# Fitting a nanobody to a Candida glabrata protein

The surface this nanobody covers runs along the target's N-terminal loop and the short helix after it, then spreads onto neighboring strands, loops and helices. It mixes hydrophobic and charged side chains. The target is a protein, or possibly one domain of a protein, encoded on chromosome L of Candida glabrata (Nakaseomyces) strain CBS138.

Target sequence: MEYKDLLRVSDFIGSTLFIEIDDDRSLQGILVAVDCQMNLLLDHVHEHTKSIGSRTLGLVSVPQYTIKNIKISQAKFNALVDFKKELQRNIV

Starting nanobody: QVQLVEYGGGSVQAGGYLRLSCVASGSSFRIQTAGWYRQAPGKERELVASILFYSLTGYADSVKGRFTISRDNAKNTVYLQMNSLKPEDTAVYYCAALGGRDSDTIYWGQGTQVTVSS

Backbone model:
Amino acid sequence: MEYKDLLRVSDFIGSTLFIEIDDDRSLQGILVAVDCQMNLLLDHVHEHTKSIGSRTLGLVSVPQYTIKNIKISQAKFNALVDFKKELQRNIV
Amino acid sequence: QVQLVEYGGGSVQAGGYLRLSCVASGSSFRIQTAGWYRQAPGKERELVASILFYSLTGYADSVKGRFTISRDNAKNTVYLQMNSLKPEDTAVYYCAALGGRDSDTIYWGQGTQVTVSS
Repeated sequence: MEYKDLLRVSDFIGSTLFIEIDDDRSLQGILVAVDCQMNLLLDHVHEHTKSIGSRTLGLVSVPQYTIKNIKISQAKFNALVDFKKELQRNIV
Repeated sequence: QVQLVEYGGGSVQAGGYLRLSCVASGSSFRIQTAGWYRQAPGKERELVASILFYSLTGYADSVKGRFTISRDNAKNTVYLQMNSLKPEDTAVYYCAALGGRDSDTIYWGQGTQVTVSS
């Protein structure tokens, strides 16, 4: 039996992600691509450094090994889960 | 070759706790998404918890607030902490994972029995 409602990284393309790089740096941006090693390409990226503040970076490639954590709003996560379940119900 | 092996099942009294682990082996396999499923006798297998990355988690309504899924990427291991266990949680628990290179292939463990007695 195949479980079809597990989310994949590609399901998050188009979503805003909040990525923690280290203890005082984080990125916020829209996921536009993922490679096979789970490196992320984000657009409209804003970088926040706790001790310094924020800056705009535009398009940024984020190597997977630099990522400490990834967050998304609970509302967006729930919407993605619901969308995927609804799509599965309409395919028979 | 990818193998998933579950550990930590057993018998406990209601209100107790168990921690399951799922160890993925294969030198090139990286877990992209993982989940825990359970199947009680005579019932369909159901998703209990899922995790993508470190913190993108989802839970079945019946276990929210009692179960916590987590992962340790260095050990290529996924965990399920089960607290406040109920007899209704009695089932065979299966680990499932999607890999980074072949994200369409779902790998399954053999299952581990969890029995909760009142």

Structures and binding effects here are all model predictions, so experiments could show something different. Residues are numbered sequentially along each chain, without an antibody numbering scheme. Each trial edits the parent, meaning the best binder so far.

## Trial 1

Problem: What does Q32E+L52M+F53L, spanning the binding loops CDR1 and CDR2, do?

Solution: It is predicted to strengthen binding and becomes the parent. The starting design has no reliable placement on the target. Now binder E32 forms a salt bridge with target R8 and a hydrogen bond to the V9 backbone. Binder M52 lies against target L7, R8, V9 and F12, and binder L53 against target V9, M38 and I70. This trial alone cannot divide the credit.

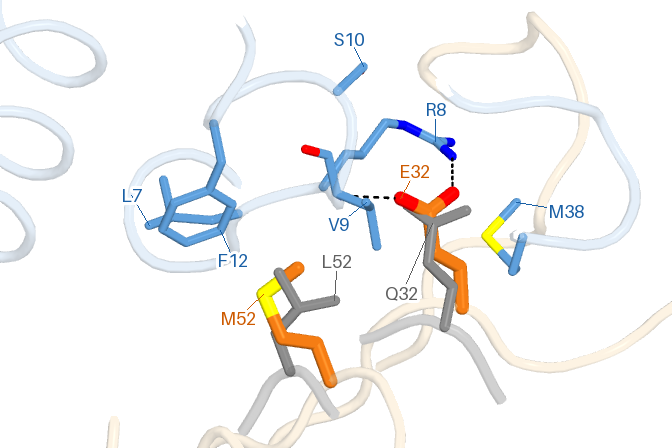
L52M and Q32E near target R8, V9 and F12, with old side chains gray, new ones orange and target residues blue. Only one of the repeated predictions is pictured each time, with dashes for its possible hydrogen bonds; the discussion ignores those that don't recur across predictions.

## Trial 2

Problem: What happens when E32Q restores the glutamine?

Solution: Predicted binding weakens. The binder no longer docks reliably, which suggests that its negative charge opposite target R8 helps position it.

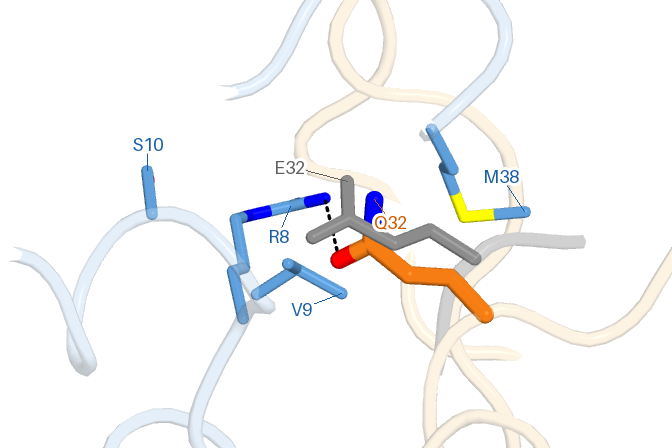
E32Q beside target R8, V9 and M38.

## Trial 3

Problem: Y54F removes a hydroxyl from CDR2. Does it matter?

Solution: The edit is predicted to strengthen binding and is kept. Binder Y54 touches target Q64 and I67 and hydrogen-bonds to the Q64 backbone. Phenylalanine gives up that bond but adds packing with target V9 and I70, plus a backbone hydrogen bond with I70. A nonpolar ring probably settles better among these largely hydrophobic neighbors.

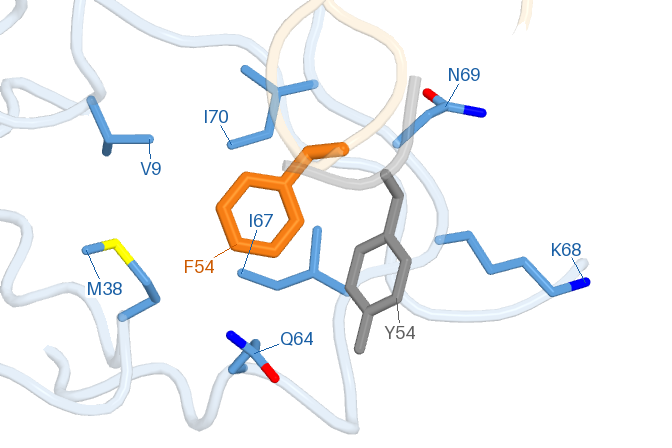
Y54F among target V9, Q64, I67 and I70.

## Trial 4

Problem: How does E32Q fare in this new parent?

Solution: Again, it is predicted to weaken binding. Glutamine still touches target M38, but loses the salt bridge to R8 and the bond to the V9 backbone. Binder Y37 also loses its hydrogen bond to target D5. Since glutamine and glutamate are similar in size, charge is the likely difference, and binder E32 stays.

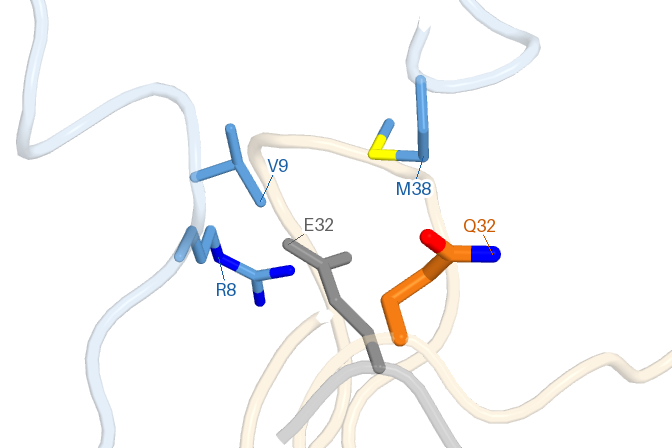
E32Q with target R8, V9 and M38.

## Trial 5

Problem: What follows when F54L swaps the CDR2 ring for a branched side chain?

Solution: Binding is predicted to weaken sharply. The parent's ring contacts target V9, Q64, I67 and I70, whereas the leucine variant finds no dependable pose. Being hydrophobic is apparently not enough here, and the ring is retained.

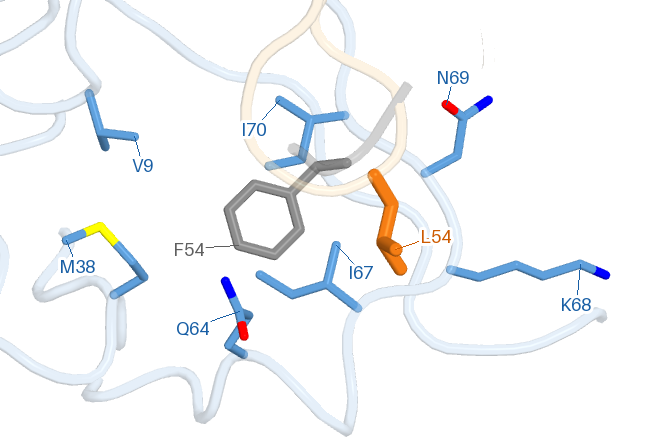
F54L near target V9, Q64, I67 and I70.

## Trial 6

Problem: G35K+F54W+G100L enlarges one residue in each CDR. What is the effect?

Solution: The set is predicted to weaken binding greatly and is dropped. In the parent, binder G35 and G100 only graze target L6 and R8, respectively, while binder F54 is well packed. The variant cannot be placed with confidence. Crowding is plausible, but no single edit can be blamed.

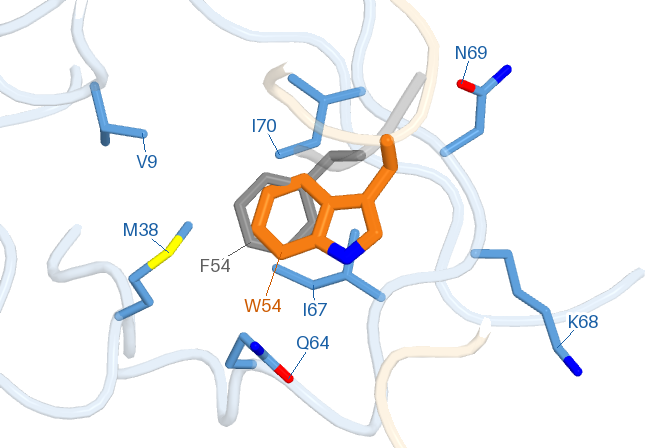
F54W near target V9, M38, Q64 and I70.

## Trial 7

Problem: How does shortening a CDR2 side chain with L56V affect binding?

Solution: Predicted binding strengthens, and valine carries forward. Both side chains touch target F12 and I70, but valine trades target K71 and I72 for F77. Its compact shape may suit this hydrophobic patch better.

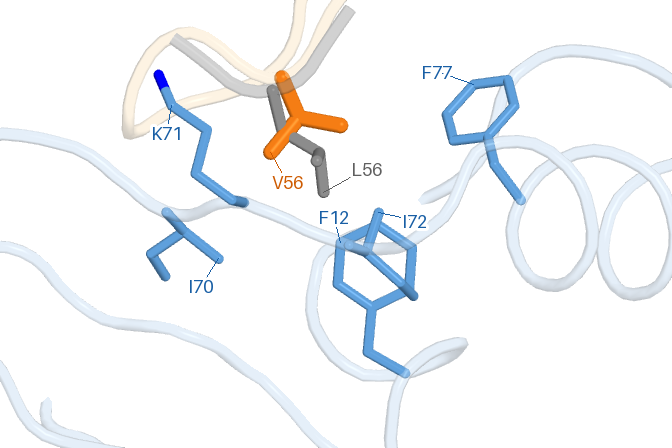
L56V beside target F12, I70, I72 and F77.

## Trial 8

Problem: L98K puts a positive charge in CDR3. What results?

Solution: It is predicted to weaken binding substantially, so the parent stands. Lysine keeps leucine's contacts with target L6 and R8, adding a salt bridge to D5 and a hydrogen bond to the L6 backbone. However, binder Y37 loses its hydrogen bond to target D5, binder L47 leaves that residue, and binder F54 loses its backbone bond with target I70. These losses may outweigh the gains in this parent.

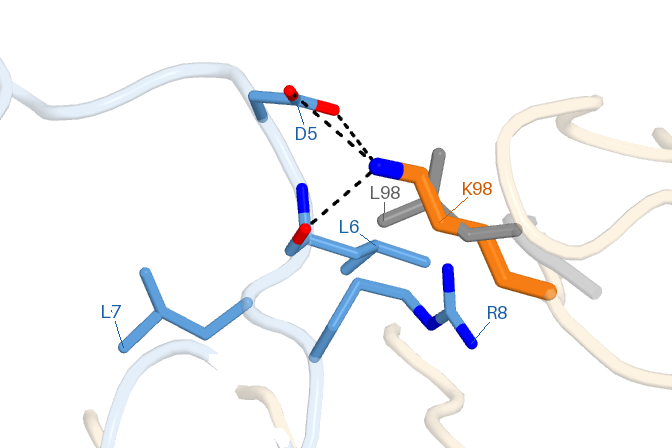
L98K with target D5, L6 and R8.

## Trial 9

Problem: What comes of G100V+D102E+S103Y, all in CDR3?

Solution: Together they are predicted to strengthen binding, and all are kept. Binder positions 100 and 102 have no persistent contacts beforehand. Now V100 brushes target C36 and M38, and the backbone of binder E102 hydrogen-bonds to target R8. Binder position 103 loses its own bonds to that arginine. This exchange does not clearly explain the gain.

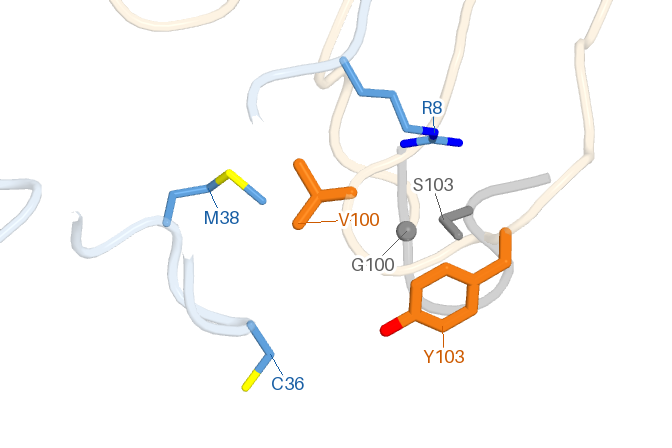
S103Y and G100V near target R8, C36 and M38.

## Trial 10

Problem: A96L adds bulk at the base of CDR3. Which way does binding move?

Solution: It is predicted to weaken, and alanine stays. Leucine turns a glancing contact with target L6 into real packing, but binder Y37 stops packing there. One contact seems to displace another.

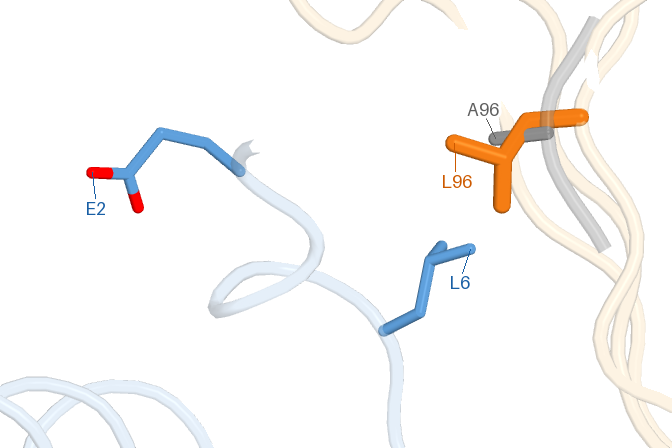
A96L beside target E2 and L6.

## Trial 11

Problem: What does F54W do on its own?

Solution: Tryptophan is predicted to weaken binding and is not kept. It preserves phenylalanine's contacts and also reaches target M38 and L40, so the contacts do not explain the loss. With leucine and tyrosine also trailing phenylalanine, this site appears selective for both shape and polarity.

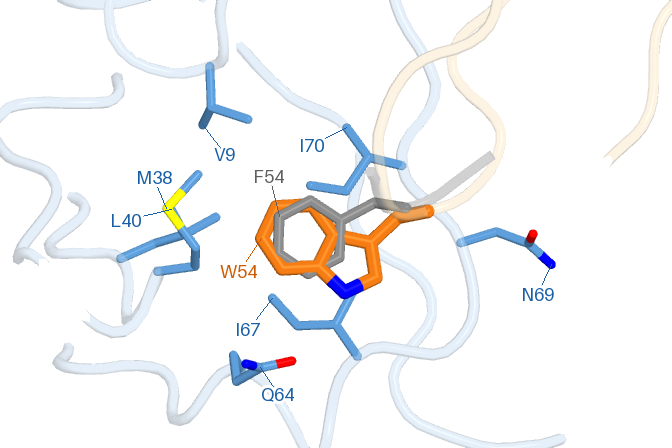
F54W among target V9, M38, L40 and I70.

## Trial 12

Problem: How does S28G+L98K+I106L, in CDR1 and CDR3, compare with the parent?

Solution: Predicted binding is essentially unchanged, and the parent remains. Binder position 28 makes no lasting contact either way. Binder K98 again pairs with target D5 but sits near the positive target K84, while binder L106 rests against target L6, which isoleucine only skims. Binder Y37 and L47 stop packing against target D5, so gains and losses may cancel.

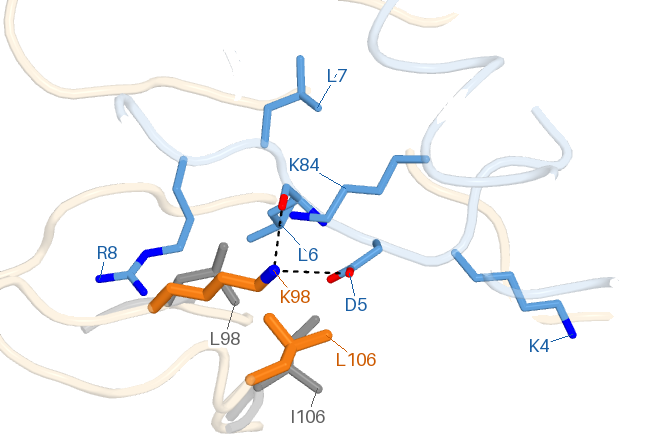
L98K and I106L near target D5, L6, R8 and K84.

## Trial 13

Problem: And what of A34G+L98K+I106L, with a different CDR1 edit?

Solution: This combination is predicted to strengthen binding and becomes the parent. Binder K98 and L106 make the same contacts as in trial 12, and position 34 only grazes target L6 before and after. In the binder framework, Y37 gains packing with target Y3, and binder L47 with target K4.

The comparison with trial 12 points toward A34G, perhaps because removing a methyl group lets the target's N-terminal loop settle. Those variants also differ at binder position 28, however, so the edit is not isolated.

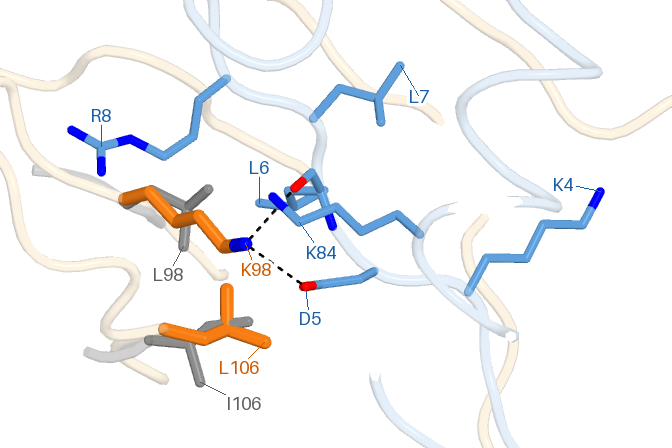
L98K and I106L with target K4, D5, L6 and K84.

## Trial 14

Problem: G34V+L53F+V56I enlarges residues in CDR1 and CDR2. What happens?

Solution: Binding is predicted to weaken, and the edits are discarded. Binder positions 34 and 56 keep their contacts, while binder F53 touches target Q64 as well as M38. Binder F54 shifts from target N69 toward M38 and L40, and binder E44 approaches the likewise negative target E2. Crowding or repulsion could be responsible.

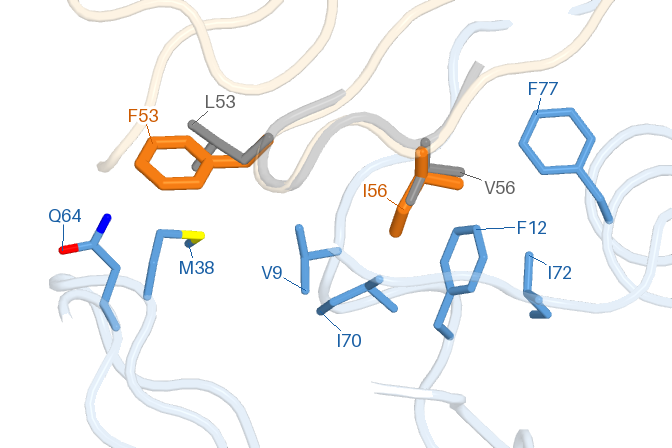
V56I and L53F near target F12, M38, Q64 and F77.

## Trial 15

Problem: What is the effect of S55G+Y103P, which alters backbone flexibility in CDR2 and CDR3?

Solution: The pair is predicted to strengthen binding and carries forward. Glycine loses serine's faint contact with target N69, and proline, like tyrosine, hardly reaches target R8. Nearby, binder R101 gains a hydrogen bond to the target C36 backbone, and binder D104 packs against target R8, although it also nears the negative target D11. The benefit may come from loop shape.

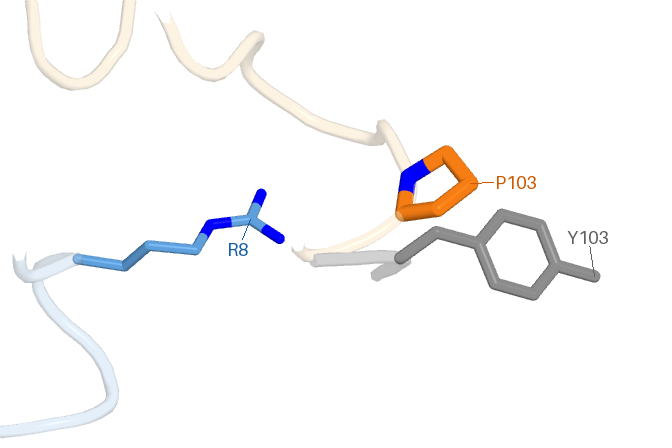
Y103P beside target R8.

## Trial 16

Problem: L106K adds another lysine to CDR3. How does it fare?

Solution: It is predicted to weaken binding severely and is dropped. Lysine keeps the contact with target L6 and gains a salt bridge to D5. Yet binder R101 loses its bond to target C36, and binder W108 leaves target Y3. With binder K98 already paired to target D5, a second lysine may offer too little to offset the disturbance.

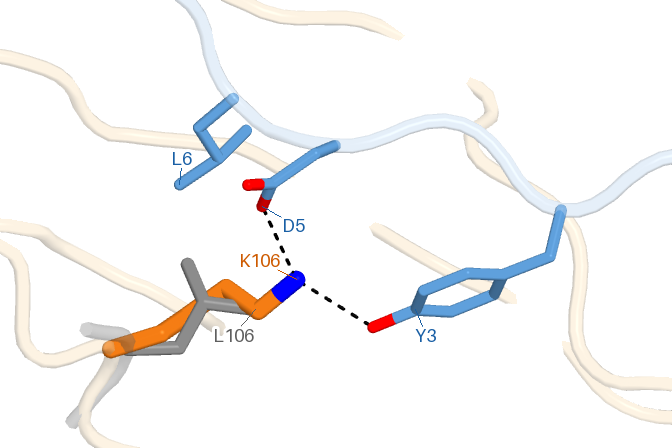
L106K near target Y3, D5 and L6.

## What this target wants

The best design comes from trial 15. It has a confidently modelled interface and is predicted to bind far better than the start.

Final nanobody: QVQLVEYGGGSVQAGGYLRLSCVASGSSFRIETGGWYRQAPGKERELVASIMLFGVTGYADSVKGRFTISRDNAKNTVYLQMNSLKPEDTAVYYCAAKGVREPDTLYWGQGTQVTVSS

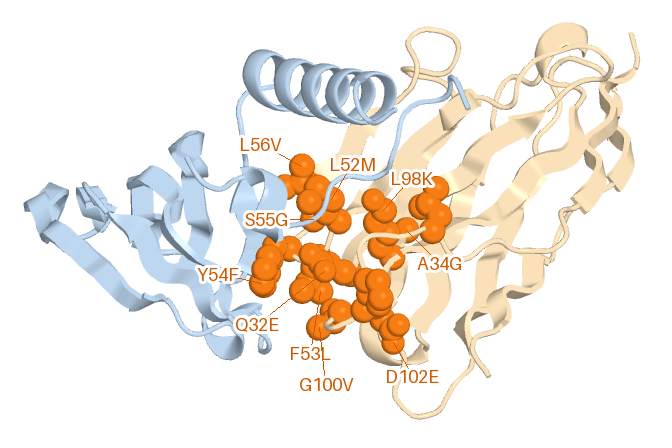
The final complex, with the target pale blue, the binder pale orange and side chains that differ from the start as orange spheres.

The predictions favor a negative side chain at binder position 32, facing target R8, and a hydrophobic CDR2 over target V9, F12, M38, I70 and F77. Single edits support glutamate at 32, phenylalanine at 54 and valine at 56. Binder M52 and L53 complete that face, though their support comes only from combined edits.

Along the target's N-terminal loop, the favored binder surrounds target L6 with its own T33, Y37, L47, K98 and L106, while the CDR3 backbone hydrogen-bonds to target R8. Binder K98 pairs with target D5, but is part of a predicted gain only alongside binder G34 and L106.

The predictions argue against neutralizing binder position 32, placing leucine, tyrosine or tryptophan at 54, adding leucine at 96, or putting lysine at 106. They also suggest judging each new salt bridge or packing contact by what the rest of the interface gives up for it.